# Substitutions in a minibinder against a fimbrial usher protein

The target was a putative fimbrial biogenesis outer membrane usher protein from Enterobacterales.

Target sequence: MALVSAPDASGVRLTSGNGVTDWQGFAVAPYLSDYTSNNIGLDPSTLPDNVDLPKTNVEVYPTKGAVVKADFATRIGYQVLMTLTRVGGMGVVPFGATVSLLNNKERDDATSIVGDNGQVYMAGLPVKGELSVVWGKGVDKQCRVNFNLNGLKPTAQMPVIQLNGDCR

Starting minibinder: DEREYRETIRLLDRLEKKYPSLRKLIRIVRRLWRRYGRKKNPILRKFLGDLMEFLEKEIKKEQ

Structure prediction before any mutation:
């Protein structure tokens, strides 16, 4: 069997079996095959809104009768709806632009796509940081957004943080 | 609902195979749908719809 650990990811369903993580993010995966690779997965649609799960699957290789650990890295972050406006009166960022959180960690999950009216939804954002926005080749089809979420809070009517981002 | 979610995921899987040039875009869209496609929040529903509309536009460019 495996002890699943996904810190703070409470109520998350295992992709196989009946397991659900408890309030601390622990669960048991009892039906593993000994002496072979077992893929243990968490269903990202059941994640708490403030929790990001960079890898949704972990491989474990139990020996006979062994209890193995399946450790999932988690990231506590903010849910944000940004309206991205290009500086210099250039209007909003184009529909379909790719937005990525800039950091030196490999976090493909911190990528999103700009929808209508320059709006982009992102989850798992740190309290402050920088976004890279790209909709083509060349410097005129890219821009950067600095954001700081300090002092911003969601409301009961809008359970995400909303802000405008200047893309330069 | 759950039926729309499952049908959308299956569609995205088929489109990835049919349009290899759009694989990165489709993978991003599918990840967002797996994360939020079952949520009932109307802002998220509109956002996910916008992404499918954009993908549809990009597919028409491949034809």

All structures and outcomes here come from computation, not from measurement.

## R31W

Replacing R31 in the binder's second helix with tryptophan was predicted to diminish binding. The arginine had formed a salt bridge with target D109, which a bulky, neutral ring cannot reproduce. The variant could not be placed reliably on the target, so the lost charge is only a likely cause. The starting design was kept.

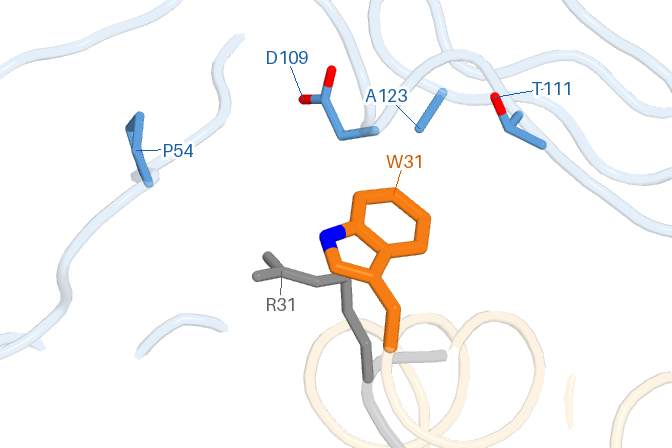
R31W, with the old side chain in gray, the new one in orange, and target P54, D109, T111 and A123 in blue. These views use one predicted model apiece and draw its polar contacts as dashes; the text goes by what most predictions agree on, which may be fewer bonds.

## L25A and L51M

Together, L25A in helix 2 and L51M in helix 3 were predicted to boost binding greatly. Both sat near target I113: position 25 grazed it before and after, and methionine lay against it as leucine had. Elsewhere, binder I28 gained contact with target S112, and binder E53 with target F95. The helices may have settled more closely onto the surface, but neither substitution can be credited alone. Both were carried forward.

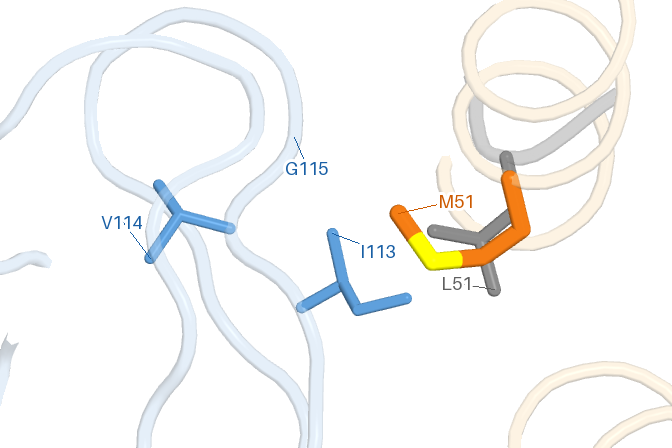
L51M beside target I113, V114 and G115.

## I43A

Predicted affinity was much higher again with I43A, in helix 3. Isoleucine had rested on target M158, whereas alanine only brushed M158 and Y121. Binder R35, Y36 and F47 picked up contacts with target A123, Q79 and G115, respectively, although R35 lost its hold on target L47, P48 and V51. Perhaps the branched side chain had been propping the partners apart. I43A joined L25A and L51M in the best design so far.

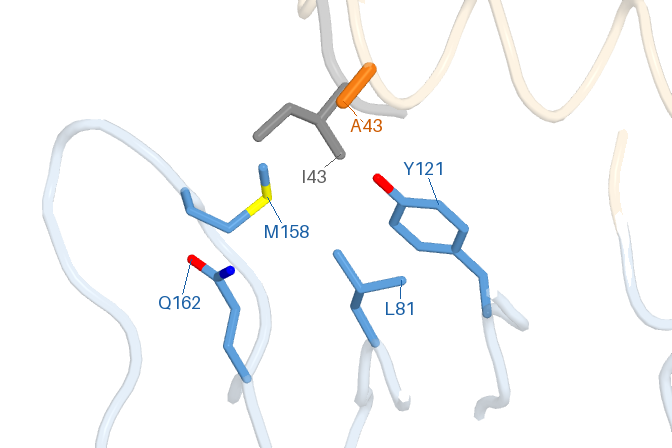
I43A with target L81, Y121, M158 and Q162.

## R35N and K46Y

The pair R35N and K46Y was predicted to be highly damaging. In helix 2, R35 had formed a salt bridge with target D52 and lain against Q79 and A123; the shorter, neutral asparagine scarcely reached A123. In helix 3, tyrosine replaced the salt bridge from K46 to target D116 with a hydrogen bond and packing. Removing positive charge beside these aspartates probably hurt, and both substitutions were dropped.

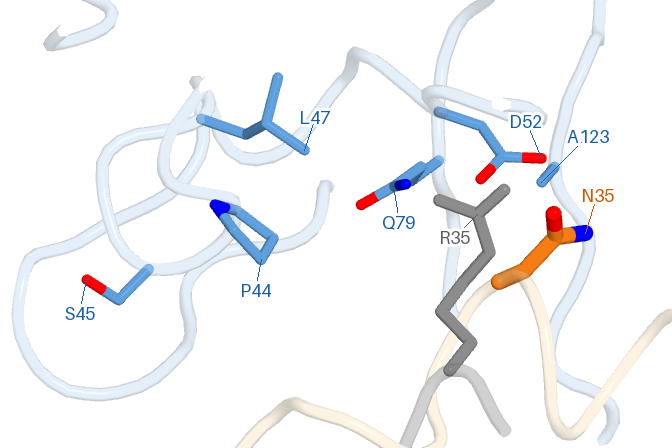
R35N near target D52, Q79 and A123.

## F47T

F47T, in helix 3, was predicted to destabilize the complex severely. The phenylalanine ring had spanned target G115, V120 and Y121, while threonine made only glancing contact with L81 and Y121. It was probably too short to occupy this site, and F47 stayed.

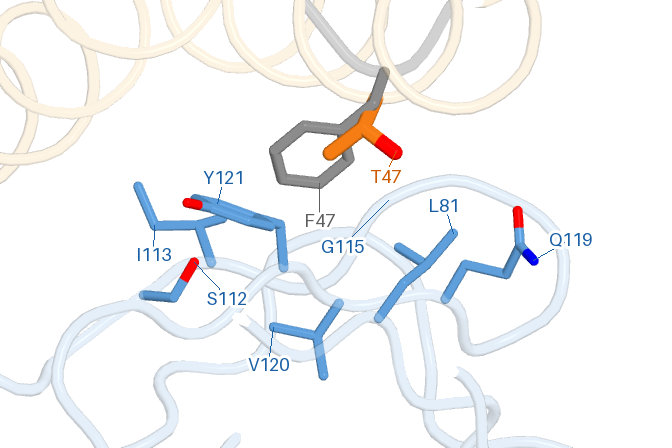
F47T among target L81, G115, V120 and Y121.

## N41Y and E53S

Combining N41Y and E53S was predicted to be harmless, with no clear gain. In the binder's loop, N41 traded a hydrogen bond to the backbone of target Q157 for tyrosine packing against P159. In helix 3, serine gave up most of the contact between E53 and target F95. Either both positions were permissive or the effects cancelled. Neither substitution was adopted.

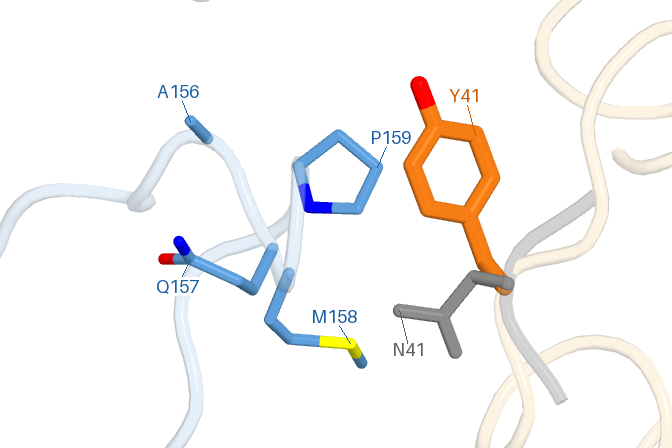
N41Y beside target Q157, M158 and P159.

## Y36L

Predicted affinity was essentially unchanged by Y36L, in helix 2. Tyrosine had leaned on target Q79 and hydrogen-bonded to it. Leucine has no hydroxyl for that bond and settled against target Y121, as did binder L32 and R35. The new packing may have offset the lost polar contact. The best design so far kept Y36.

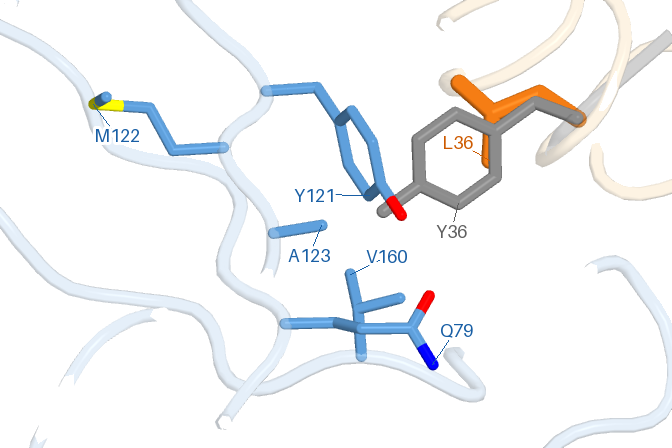
Y36L with target Q79, Y121 and A123.

## R35T

On its own, R35T was predicted to be harmful, and it was set aside. Threonine lost the salt bridge to target D52 and only skimmed Q79 and A123. Neighboring binder Y36 swapped its hydrogen bond with target Q79 for one to the backbone of M122. The result suggests that arginine's length, charge or both mattered at this helix 2 position.

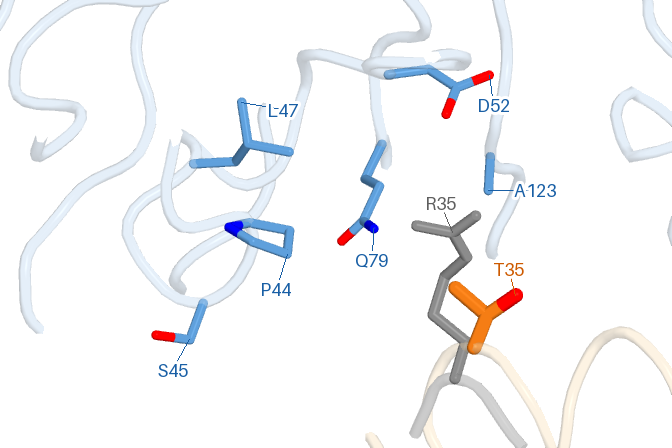
R35T near target D52, Q79 and A123.

## M51L and E53Y

The helix 3 substitutions M51L and E53Y were predicted to be tolerated, leaving binding about level. Leucine met target I113 as methionine had, and tyrosine took over glutamate's contact with target F95. This hints that methionine was not essential to the earlier gain from L25A and L51M, although E53Y could have masked a loss. M51 and E53 remained.

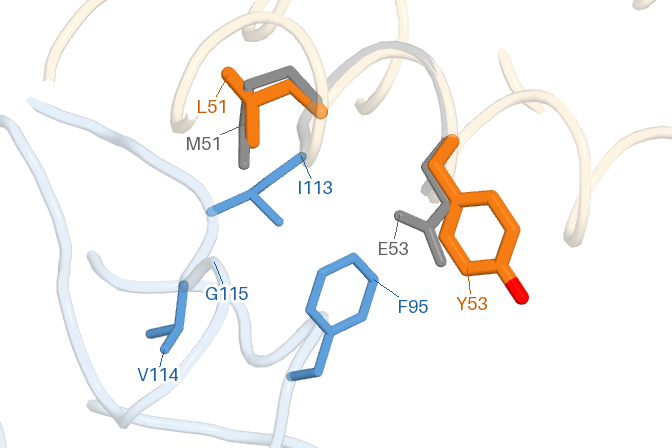
M51L and E53Y with target F95, I113, V114 and G115.

## L32I

With L32I, in helix 2, predicted affinity was lower. Leucine had lightly touched target S112 and Y121, and isoleucine kept only the touch on S112. Binder K39 and F47 also lost packing against target S45 and G115, respectively. Isoleucine branches closer to the backbone, which may have nudged the helix, but such faint direct contacts explain little. L32 was retained.

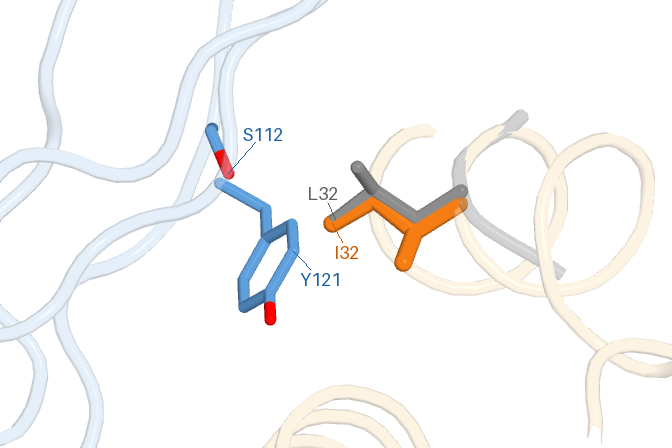
L32I beside target S112 and Y121.

## N41L and F54W

The variant carrying N41L and F54W was predicted to diminish binding sharply. Leucine in the binder's loop rested on target P159 in place of the hydrogen bond to Q157. In helix 3, tryptophan kept the contacts of F54 with target F95 and I113 but lost G96. Since a similar trade at position 41 had been tolerated in the N41Y variant, the larger ring is the likelier culprit, though it was not tested alone. Neither was kept.

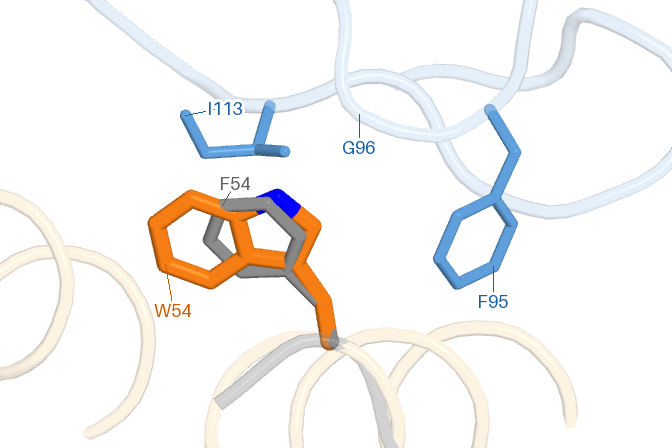
F54W against target F95, G96 and I113.

## V29F and R35V

Changing helix 2 with V29F and R35V was predicted to destabilize the complex greatly. V29 had grazed target I113, but phenylalanine found no lasting partner. Valine at position 35 lost target D52, Q79 and A123 and met P159 as the whole binder shifted. The salt bridge from binder R38 to target D43 also broke. Either substitution could have driven the movement, and both were discarded.

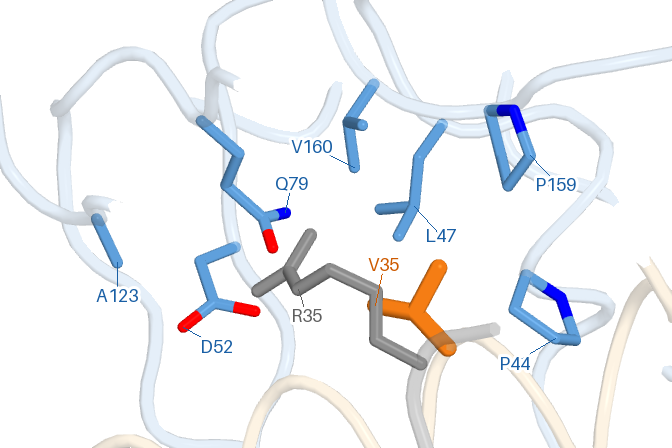
R35V with target D52, Q79, A123 and P159.

## R31M

R31M was predicted to be damaging. In the best design so far, this helix 2 arginine lay against target D109, whereas methionine hardly reached D109 or T111. Methionine is long and flexible but uncharged, so this result, like R31W, points to a preference for positive charge near the aspartate. The arginine stayed.

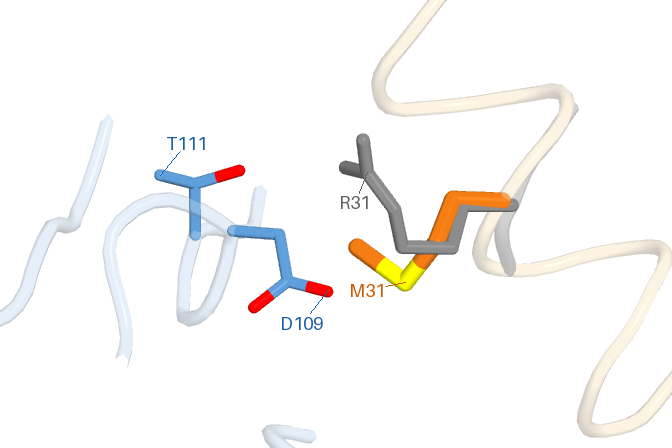
R31M beside target D109 and T111.

## D50Y

Predicted affinity was far lower with D50Y, in helix 3. Aspartate had fitted against target F95, G115 and D116 and hydrogen-bonded to the D116 backbone, despite the two negative charges being close. The variant had no dependable modelled arrangement, so one can only infer that tyrosine was too large or could not replace that bond. It was not adopted.

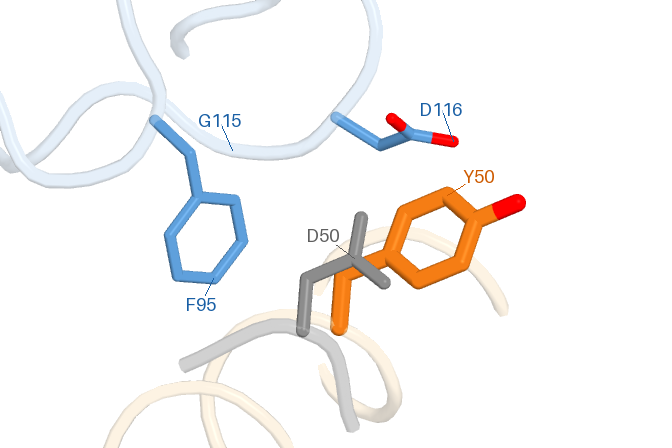
D50Y with target F95, G115 and D116.

## F47L

F47L was predicted to be very harmful and was rejected. Leucine held on to target Y121 but lost the ring's contacts with G115 and V120. Farther away, binder R35 lost its salt bridge to target D52. Hydrophobic character alone was apparently not enough at this helix 3 position.

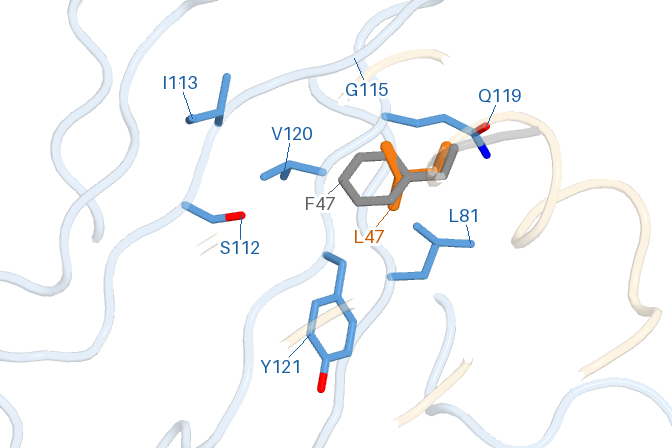
F47L among target G115, V120 and Y121.

## F47V

The substitution F47V was predicted to diminish binding steeply. Like the similarly shaped threonine, valine gave up the packing across target G115, V120 and Y121 for faint contact with L81 and Y121. A polar and a nonpolar side chain had thus fared alike, suggesting that their short, branched shape was the problem. The best design so far was unchanged.

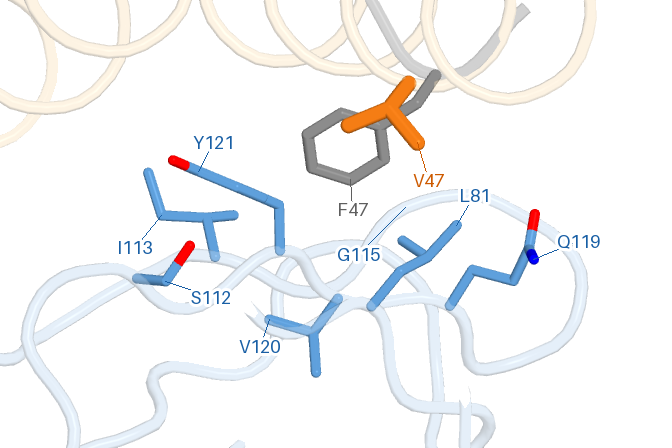
F47V near target L81, G115, V120 and Y121.

## R34I and K39S

Made together, R34I and K39S were predicted to be strongly damaging. In helix 2, R34 had only brushed target D43, P44 and S45, and isoleucine sat more firmly on P44. In the binder's loop, K39 had lain against target S45 and hydrogen-bonded to its backbone, while serine made no consistent contact. Losing that anchor, or positive charge near target D43, could explain the result. Both were left behind.

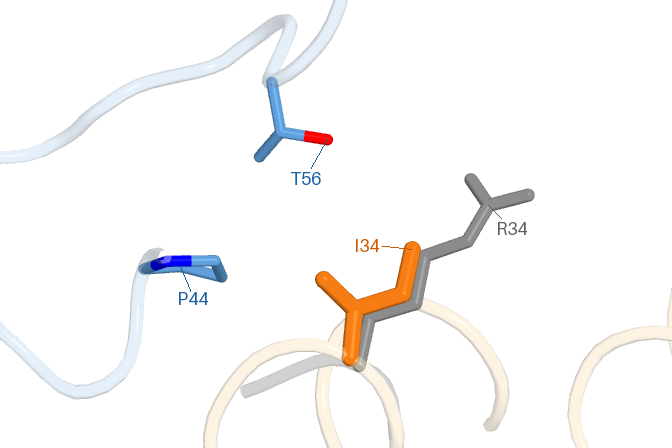
R34I with target P44 and T56.

## F54N

Predicted affinity was much lower after F54N, in helix 3. Phenylalanine had covered target F95, G96 and I113, a nonpolar patch that a small amide would probably cover poorly. The variant's position on the target was too uncertain to describe new contacts. F54 was kept.

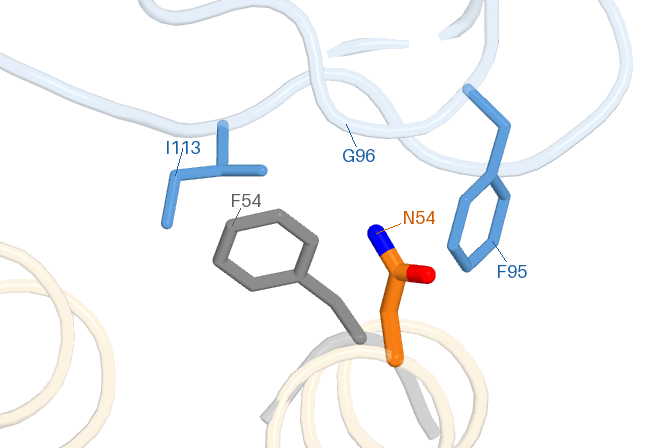
F54N, laid onto the earlier design's pose, with target F95, G96 and I113.

## F47E

F47E, in helix 3, was predicted to be advantageous. Where phenylalanine had contacted target G115, V120 and Y121, glutamate lay along L81, Q119 and Y121. Binder R31 gained a salt bridge with target D109 and a hydrogen bond to the A123 backbone, and binder L32 closed onto target S112. In exchange, binder R35 lost target D52 and A123, and binder Y36 lost its hydrogen bond to target Q79.

Glutamate's unbranched stem may have offered a reach that threonine, valine and leucine lacked. It formed no salt bridge of its own, however, and the contacts only partly explain the gain. The substitution was carried forward.

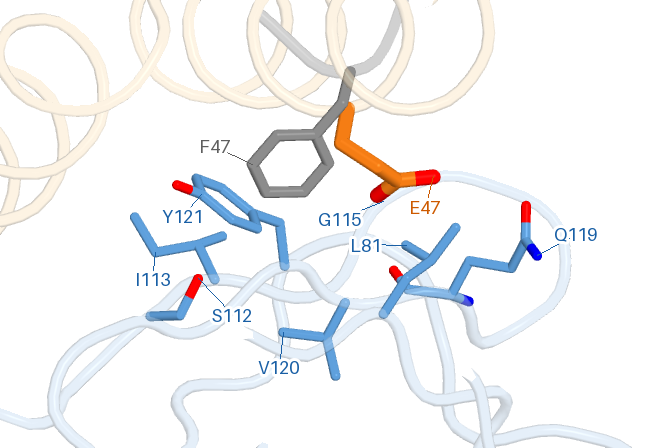
F47E among target L81, G115, Q119, V120 and Y121.

## The design with L25A, I43A, F47E and L51M

The best design overall carried L25A, I43A, F47E and L51M. Its predicted affinity was far higher than that of the start, and its interface was modelled with confidence.

Final sequence: DEREYRETIRLLDRLEKKYPSLRKAIRIVRRLWRRYGRKKNPALRKELGDMMEFLEKEIKKEQ

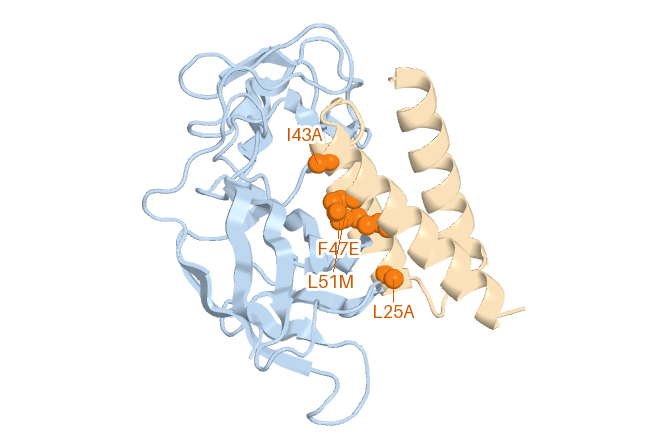
The final complex, with the target in pale blue, the binder in pale orange and the side chains that differ from the start as orange spheres.

## What this target wants from a binder

Along helix 2, the predictions favored long, positive side chains at binder positions 31 and 35. In the final design, R31 paired with target D52 and D109, while R35 hydrogen-bonded to the backbone of target P44, P48 and V51. Every variant that replaced either arginine had lower predicted affinity. Binder R38 and K46 added salt bridges to target D43 and D116, and binder K39 held the backbone of target S45, though none of these three was tested alone.

Along helix 3, the predictions favored a close fit: phenylalanine at 54 over target F95, G96 and I113, aspartate at 50 against the backbone of target D116, and glutamate at 47, ahead of phenylalanine, beside target Y121. Binder L32, Y36, L44, L48 and M51 also gathered around that tyrosine. Small alanine was preferred to isoleucine at 43, while positions 36, 41, 51 and 53 appeared more accommodating.

The predictions argued against neutralizing R31 or R35, placing threonine, valine or leucine at 47, or using isoleucine at 32, tyrosine at 50 or asparagine at 54. Tryptophan at 54 was also suspect, though it appeared only alongside another substitution.